User: The target is a DNA-binding protein, or possibly one domain of it: MTIEERLSLLERRLEDEDTEELTIDQALKLVSVGRSTLIKILAQNRREIEVVRNPATGWCIYPTSQGGRYRIFKRRFRDWWANNPAKTLVQI

The starting antibody Fv, numbered sequentially along each chain, is: VH: EVQLQQSGAELVKPGASVKISCKASGYTSTRDVMNWVKQSRGKSLEWIGYIVAYYNVINYNQRFKGKATLTVDKSSSTAYIQLNSLTSEDSAVYYCARVTTTYNPGMEYWGQGTSVTVSS VL: DIVMTQTTSSLSASLGDRVTISCRASQDIYDDLNWYQQKPDGTVKLLLYYADELESGVPSRFSGSGSGTDYSLTISNLEPEDIATYYCQQYLGYKGTFGGGTKLEIK

Co-folded model of the target and the binder:
Amino acid sequence: MTIEERLSLLERRLEDEDTEELTIDQALKLVSVGRSTLIKILAQNRREIEVVRNPATGWCIYPTSQGGRYRIFKRRFRDWWANNPAKTLVQI
Amino acid sequence: EVQLQQSGAELVKPGASVKISCKASGYTSTRDVMNWVKQSRGKSLEWIGYIVAYYNVINYNQRFKGKATLTVDKSSSTAYIQLNSLTSEDSAVYYCARVTTTYNPGMEYWGQGTSVTVSS
Amino acid sequence: DIVMTQTTSSLSASLGDRVTISCRASQDIYDDLNWYQQKPDGTVKLLLYYADELESGVPSRFSGSGSGTDYSLTISNLEPEDIATYYCQQYLGYKGTFGGGTKLEIK
């Protein structure tokens, strides 16, 4: 295996880790807030975190139909959550 | 600094399929959002759907489910739309349009458009 | 679905004029609105995003205003290159929706 082939394999592994998805229920297991609070935080920060509007740093795909579901990219979600305590303390 | 080049005009028979390409060049990312937009003669722009290569995410306007299929070839930076079971209502100009990493939710870069004419 | 309405389909004005193009949403869209210019040759260009944020390279004679359901694009000091059709697009709903367009002609 060449150096180029090894680098390509490592890049693929990192991409796989970066693209691991969570449902809302799975994301709830990683945070200390309830479901309604999590949904509110996602809504209030949508411009920053939505993939479609902010492809550079976004990590959340919002429902695209009535009854659709959130898709949350795990690594960026966890990093964002850890680095933004002021945004995760939102009050209604 | 991003350019989108679409494949040429298509003249096809009813019931046929067509596949339009959109090649991106310049400073691009697989995280960018590639949109497709339809415009019938003398009418407004109509959103078809988007594809994000990095996440392998595809989303369609309900009106185009079953009509359109979006794909991407990451190695060539080329997105595709395939239109099936063509009728005269599918005659239109089709654009690709891209949302990039500029903190701008708008479709900042557009292809030149591809005319599809479905003749009876 | 969110419906975007541009009630004026065609508009005629003189060079140097100020024109205002209206766009109304069927519900509050919280300034999640883009404006596009389509030239007669079919070329499409983003002008404004978030209702009033000017895209890089767009002349400052273009400006946006509005909130809630009512939005406007204002073009000051009309130039020949402004002959185009102008579209608003909402981006709040689960699919982006365009208005019907307003064609601007210069006398």

Reply: Every structure and outcome here is a computed prediction, with no laboratory measurement behind it.

User: What would you expect from heavy Tyr103Asp + light Asp32Ala?

Reply: Expect much weaker binding, likely. In the starting design, heavy Tyr103 rests against target Asn54, and light Asp32 forms salt bridges with target Arg47 and Arg53. Alanine cannot pair with those charges, a plausible cost, but the mutant has no reliable pose to inspect.

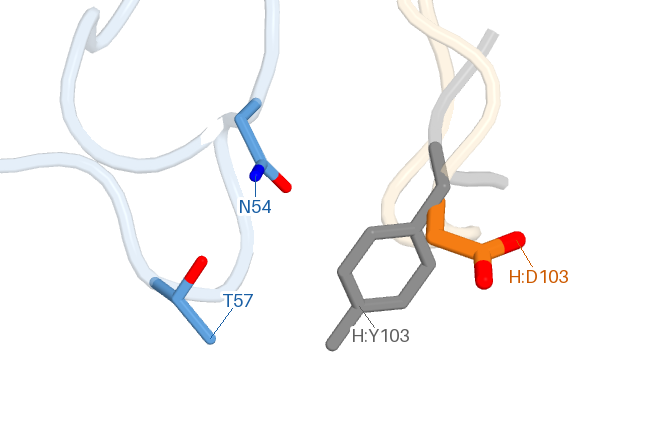
Heavy Tyr103Asp is shown near target Asn54 and Thr57, with the old side chain gray, the new one orange and target residues blue. These views use one predicted model apiece and draw its polar contacts as dashes; the text goes by what most predictions agree on, which may be fewer bonds.

User: With heavy Tyr103Asp + light Tyr91Ile + light Tyr94His, is binding tightened or loosened?

Reply: Tightened, by the look of the prediction, so this becomes the running best. Heavy Asp103 gives up target Asn54, while light Ile91 keeps a backbone hydrogen bond to target Arg53 without tyrosine's packing. Light His94 loses target Ser65 but stays against Thr64 and hydrogen-bonds to its backbone. Since Tyr103Asp is tolerated here, Asp32Ala looks the likelier cause of the previous drop.

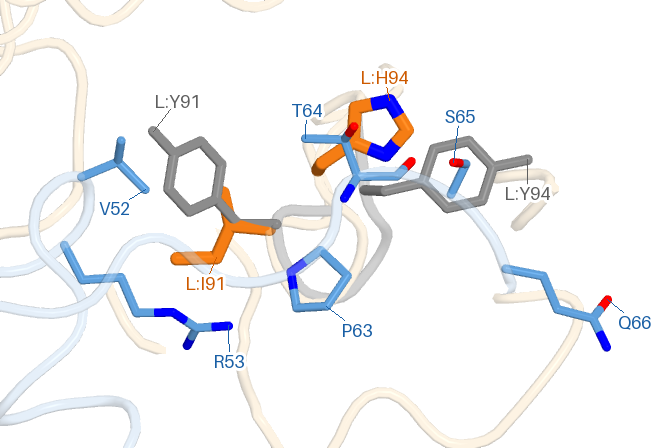
Light Tyr94His + light Tyr91Ile appear with target Val52, Arg53 and Pro63 to Gln66.

User: True or false: compared with the running best, light Asp31Asn + light Tyr50Asp changes binding very little.

Reply: False; predicted binding deteriorates sharply. Light Asp31 only grazes target Arg47, whereas light Tyr50 lies against it. The mutant cannot be placed with confidence, but this arginine may prefer an aromatic face to another acid.

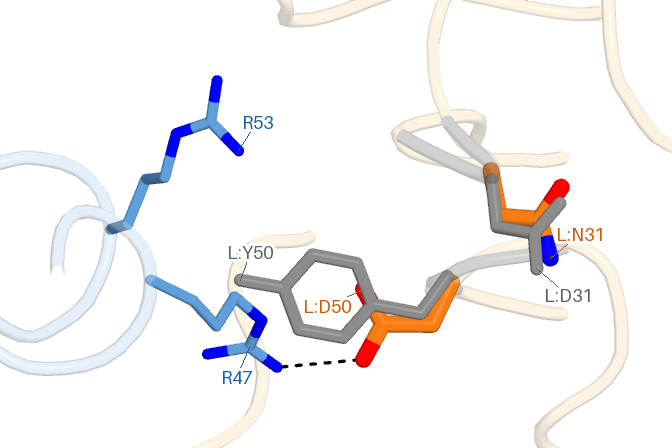
Light Tyr50Asp + light Asp31Asn appear with target Arg47 and Arg53.

User: Claim: light Tyr50Gln + light Ile91Gln binds better than the running best. Agree or disagree?

Reply: Disagree; it is predicted to bind far worse. The ring beside target Arg47 goes again, and the residue bonded to target Arg53 turns polar. Without a trustworthy pose, blaming the lost ring remains an inference.

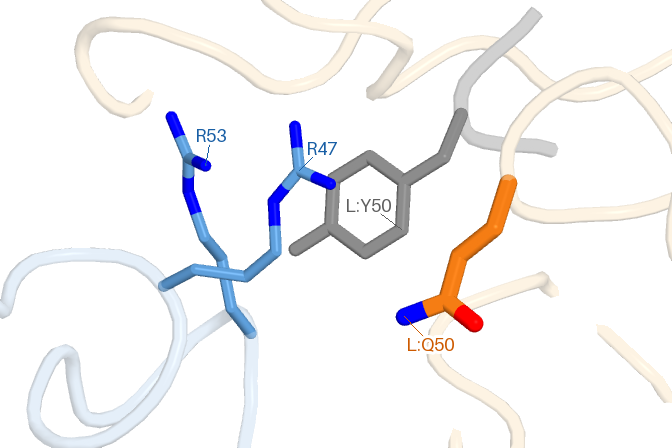
Light Tyr50Gln is shown beside target Arg47 and Arg53.

User: What's the effect of heavy Val33Ala + light Leu92Gln?

Reply: Neutral, as modelled, so neither is kept. The smaller heavy Ala33 retains target Val52 but loses Pro55. Light Gln92 preserves a backbone hydrogen bond to target Arg46, which needs no particular side chain. Elsewhere, new heavy-chain contacts with target Gly58, Thr64 and Arg71 may offset the loss of light His94's hydrogen bond.

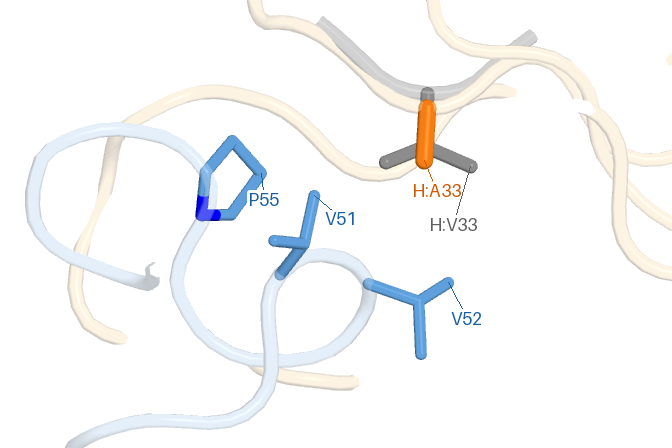
Heavy Val33Ala is shown with target Val51, Val52 and Pro55.

User: What would you expect if heavy Val57Leu + light His94Tyr were applied?

Reply: Expect stronger binding, probably; both carry forward. Heavy Leu57 touches target Ile61 as valine does, and the restored light Tyr94 keeps histidine's contacts with target Thr64. Heavy Tyr55 now reaches Ile61 too, although heavy Val33 and Tyr54 lose some packing. A snugger hydrophobic cluster could explain the gain, but neither mutation is isolated.

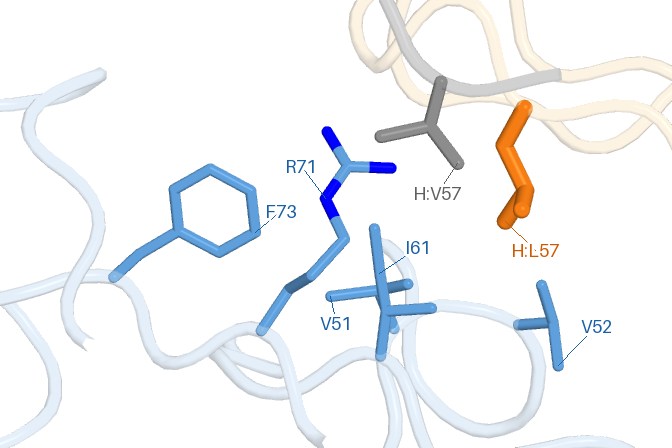
Heavy Val57Leu appears among target Val51, Val52, Ile61, Arg71 and Phe73.

User: Does heavy Tyr54Ser + light Asp32Tyr + light Ile91Asp tighten or loosen binding?

Reply: It loosens it greatly, going by the prediction. Light Tyr32 lies against target Arg47 and Arg53 without the salt bridges, although light Asp91 adds one to Arg53. Heavy Ser54 trades target Asp18 and Thr19 for the backbone of Asp16, and heavy Arg31 shifts its salt bridge from Asp18 to Asp16. The replacements apparently fail to compensate.

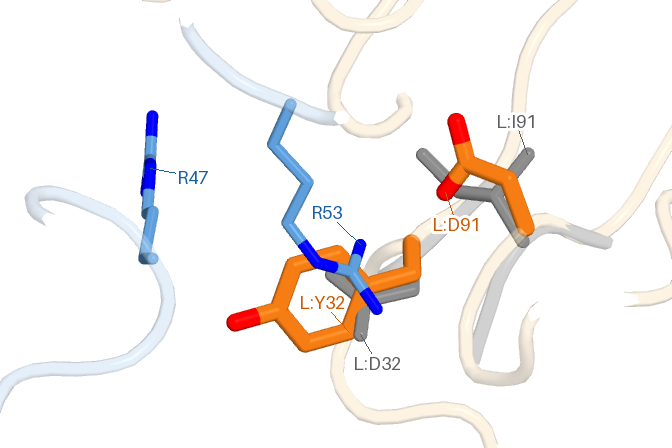
Light Asp32Tyr + light Ile91Asp appear with target Arg47 and Arg53, the old binder overlaid on the new pose.

User: True or false: heavy Arg31Asp + light Asp32Tyr makes little difference.

Reply: False; computed binding falls steeply, and no dependable pose emerges. In the running best, heavy Arg31 pairs with target Asp18, despite lying near the like-charged target Arg76. Reversing its charge while removing light Asp32 presumably breaks salt bridges on both chains.

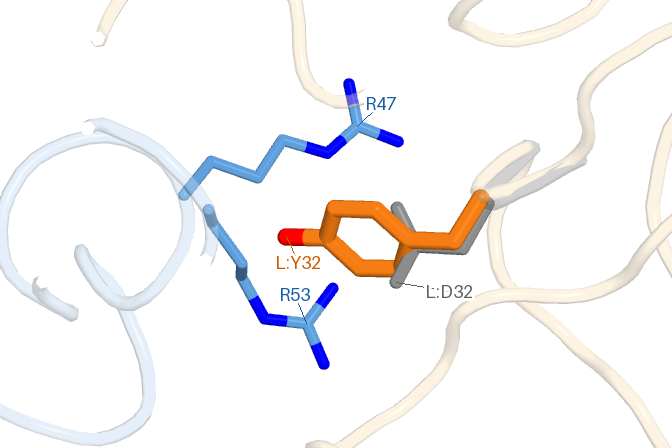
Light Asp32Tyr appears with target Arg47 and Arg53, the mutant overlaid on the earlier design's pose.

User: Claim: heavy Arg31Asn + heavy Val99Leu improves on the running best. Agree?

Reply: Disagree; modelled binding is much worse. Heavy Asn31 loses the salt bridge to target Asp18 and only brushes Pro55 and Arg76. Heavy Val99 sits against target Pro55, but the larger leucine merely skims it. Lost charge pairing and poorer fit may both contribute.

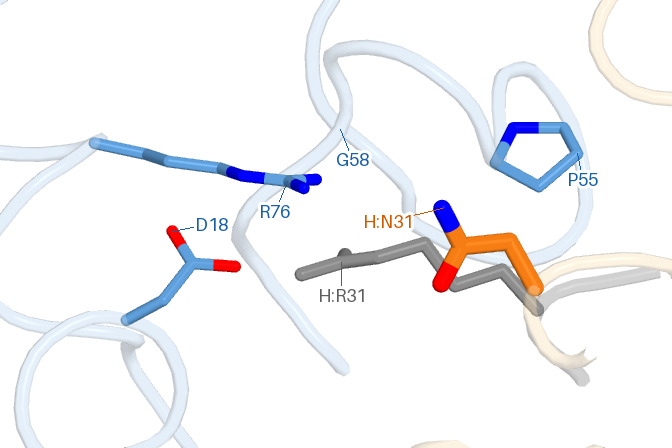
Heavy Arg31Asn is shown with target Asp18, Pro55, Gly58 and Arg76.

User: What's the effect of heavy Pro105Thr + light Lys95Ser?

Reply: Neutral, by prediction, so the running best stays. Heavy Thr105 makes only glancing contact with target Arg53, where proline packs, and light position 95 has no persistent contact either way. Heavy Asn59 gains target Thr64 and light Tyr94 gains target Ser65, perhaps balancing the loss.

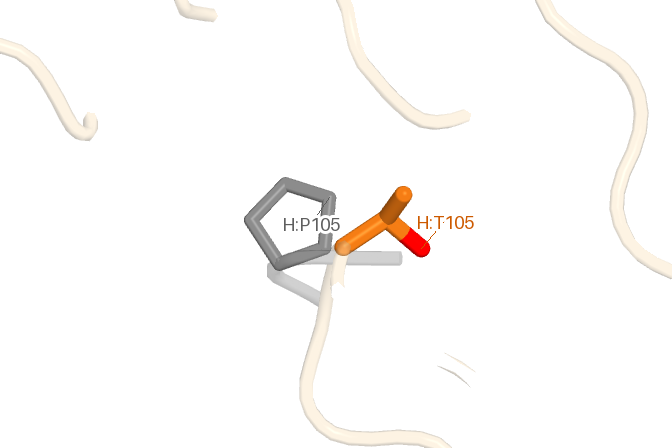
Heavy Pro105Thr is shown with the old binder overlaid on the new pose and no target residue near enough to draw.

User: What should I expect from light Leu92Tyr + light Lys95Ser?

Reply: Expect stronger binding, probably, making this the running best. The backbone hydrogen bond from light position 92, which goes to target Arg53 just before this change, moves to Arg46. Light Ser95 still has no steady partner. Light Tyr94 gains target Pro63 and Ser65, and heavy Asn59 gains target Thr64. The light-chain loop may be better seated, though some of these gains also accompany Lys95Ser in the previous mutant, and Tyr92 is not tested alone.

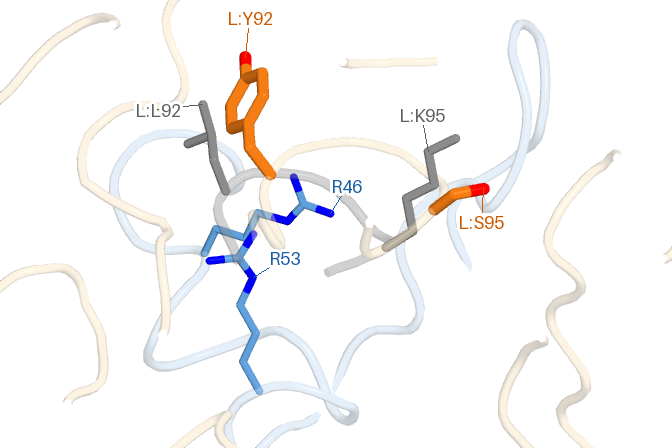
Light Leu92Tyr + light Lys95Ser appear with target Arg46 and Arg53.

User: With light Ile91Asp + light Tyr92Ser, is binding tightened or loosened?

Reply: Loosened, the prediction suggests. Both backbone hydrogen bonds, to target Arg53 and Arg46, survive, and light Asp91 even adds a salt bridge to Arg53. The contacts do not explain the decline.

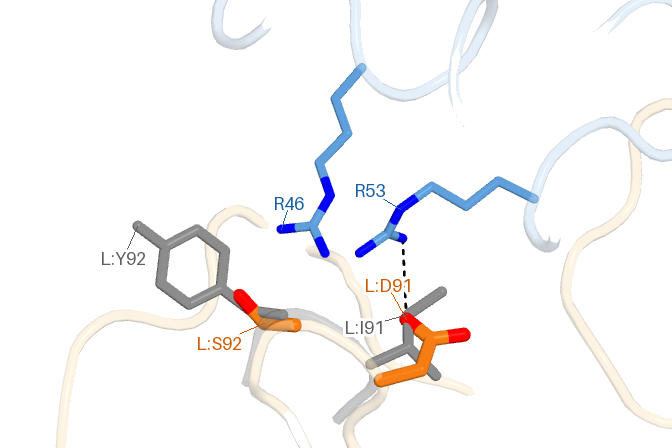
Light Tyr92Ser + light Ile91Asp appear with target Arg46 and Arg53.

User: True or false: heavy Arg31Asp + light Tyr50Gln leaves binding nearly unchanged.

Reply: False; predicted binding deteriorates badly. Heavy Asp31 pairs with target Arg76 in place of arginine's bridge to Asp18, light Gln50 scarcely reaches target Arg47, and heavy Tyr55 loses target Ile61. Relieving the repulsion near Arg76 seems insufficient to cover those losses.

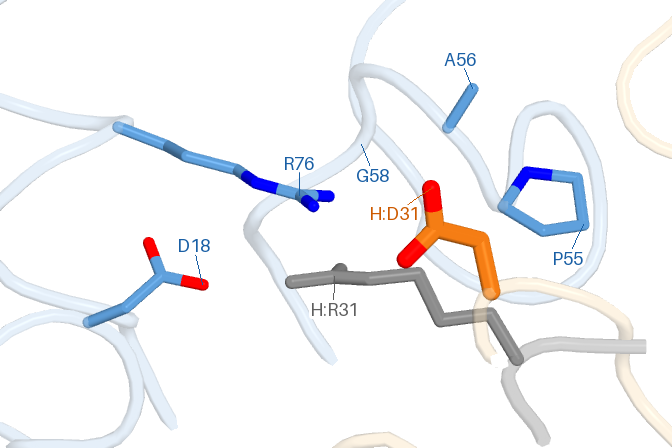
Heavy Arg31Asp appears with target Asp18, Pro55, Ala56, Gly58 and Arg76.

User: Claim: heavy Arg31Trp + heavy Tyr50Phe is a better binder than the running best. Agree or disagree?

Reply: Disagree; it is expected to bind far worse. Heavy Trp31 keeps contact with target Pro55 but loses the salt bridge to Asp18. Heavy Phe50 still meets target Val52, so the missing charge is the more visible suspect, although the missing hydroxyl could matter too.

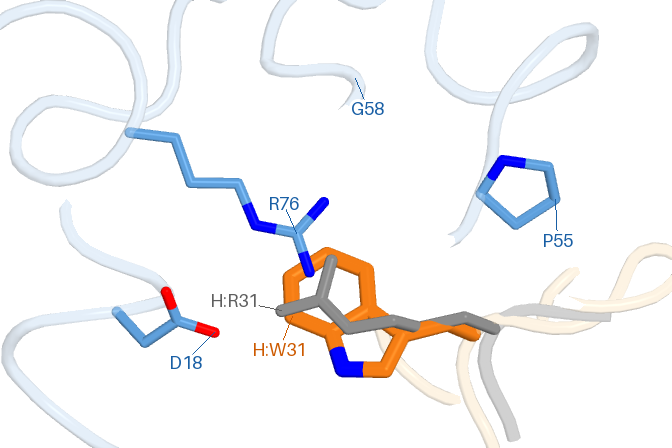
Heavy Arg31Trp is shown with target Asp18, Pro55, Gly58 and Arg76.

User: And the effect of heavy Tyr50Glu + light Tyr50His + light Tyr94Gln?

Reply: Negative, and strongly so in the prediction. Light Tyr94 spans target Pro63 to Gln66, whereas glutamine touches only Thr64. Light His50 retains target Arg47 and heavy Glu50 retains target Val52, though an acid probably suits that nonpolar neighbour poorly. Heavy Asn59 also loses Thr64, and light Tyr92 loses its bond to target Arg46.

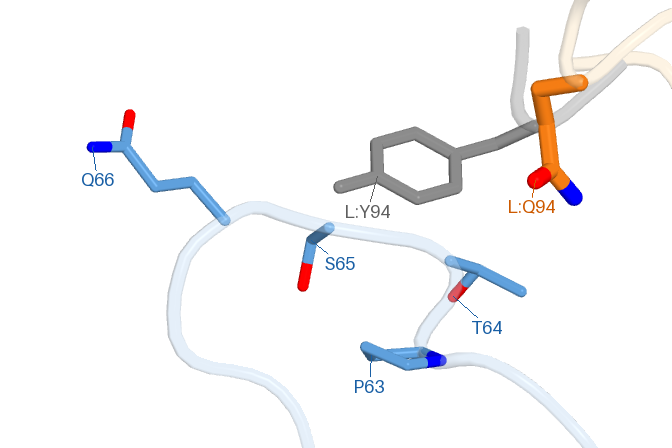
Light Tyr94Gln appears with target Pro63, Thr64, Ser65 and Gln66.

User: Which design is best overall?

Reply: The one carrying heavy Val57Leu + heavy Tyr103Asp + light Tyr91Ile + light Leu92Tyr + light Lys95Ser, with light position 94 back at tyrosine. It is predicted to bind far better than the start, with a confidently modelled interface.

Its sequence is: VH: EVQLQQSGAELVKPGASVKISCKASGYTSTRDVMNWVKQSRGKSLEWIGYIVAYYNLINYNQRFKGKATLTVDKSSSTAYIQLNSLTSEDSAVYYCARVTTTDNPGMEYWGQGTSVTVSS VL: DIVMTQTTSSLSASLGDRVTISCRASQDIYDDLNWYQQKPDGTVKLLLYYADELESGVPSRFSGSGSGTDYSLTISNLEPEDIATYYCQQIYGYSGTFGGGTKLEIK

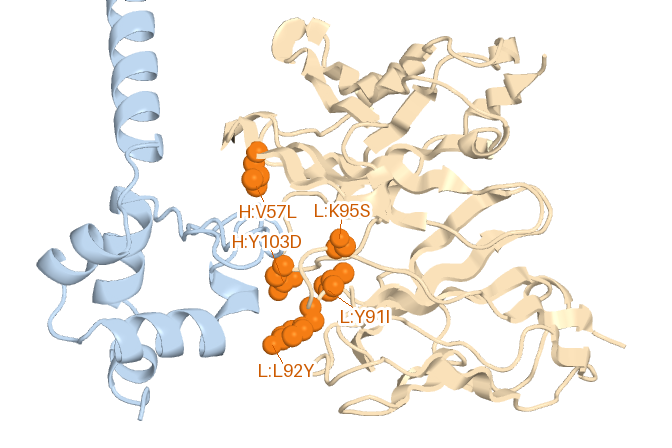
The whole final complex shows the target in pale blue, the binder in pale orange and side chains differing from the start as orange spheres.

User: What does this target want from a binder?

Reply: The predictions favor two charged anchors: a positive heavy Arg31 for target Asp18, and an acidic light Asp32 for target Arg47 and Arg53. They also favor aromatic rings, with light Tyr50 against target Arg47, light Tyr94 along target Pro63 to Gln66, and heavy Tyr54 at target Asp18 and Thr19.

The target's nonpolar Val51, Val52, Pro55, Ile61 and Phe73 suit hydrophobic or aromatic partners, supplied by heavy Val33, Tyr50, Tyr55, Leu57 and Val99. Light positions 91 and 92 bond through the backbone, yet isoleucine and tyrosine together fare better than aspartate and serine. Heavy positions 33, 103 and 105 and light position 95 appear more forgiving.

Because every mutant combines mutations, these individual preferences are inferences. The predictions argue against removing either charged anchor, replacing light Tyr50, or trading bulky side chains for smaller polar ones, even when that adds a salt bridge.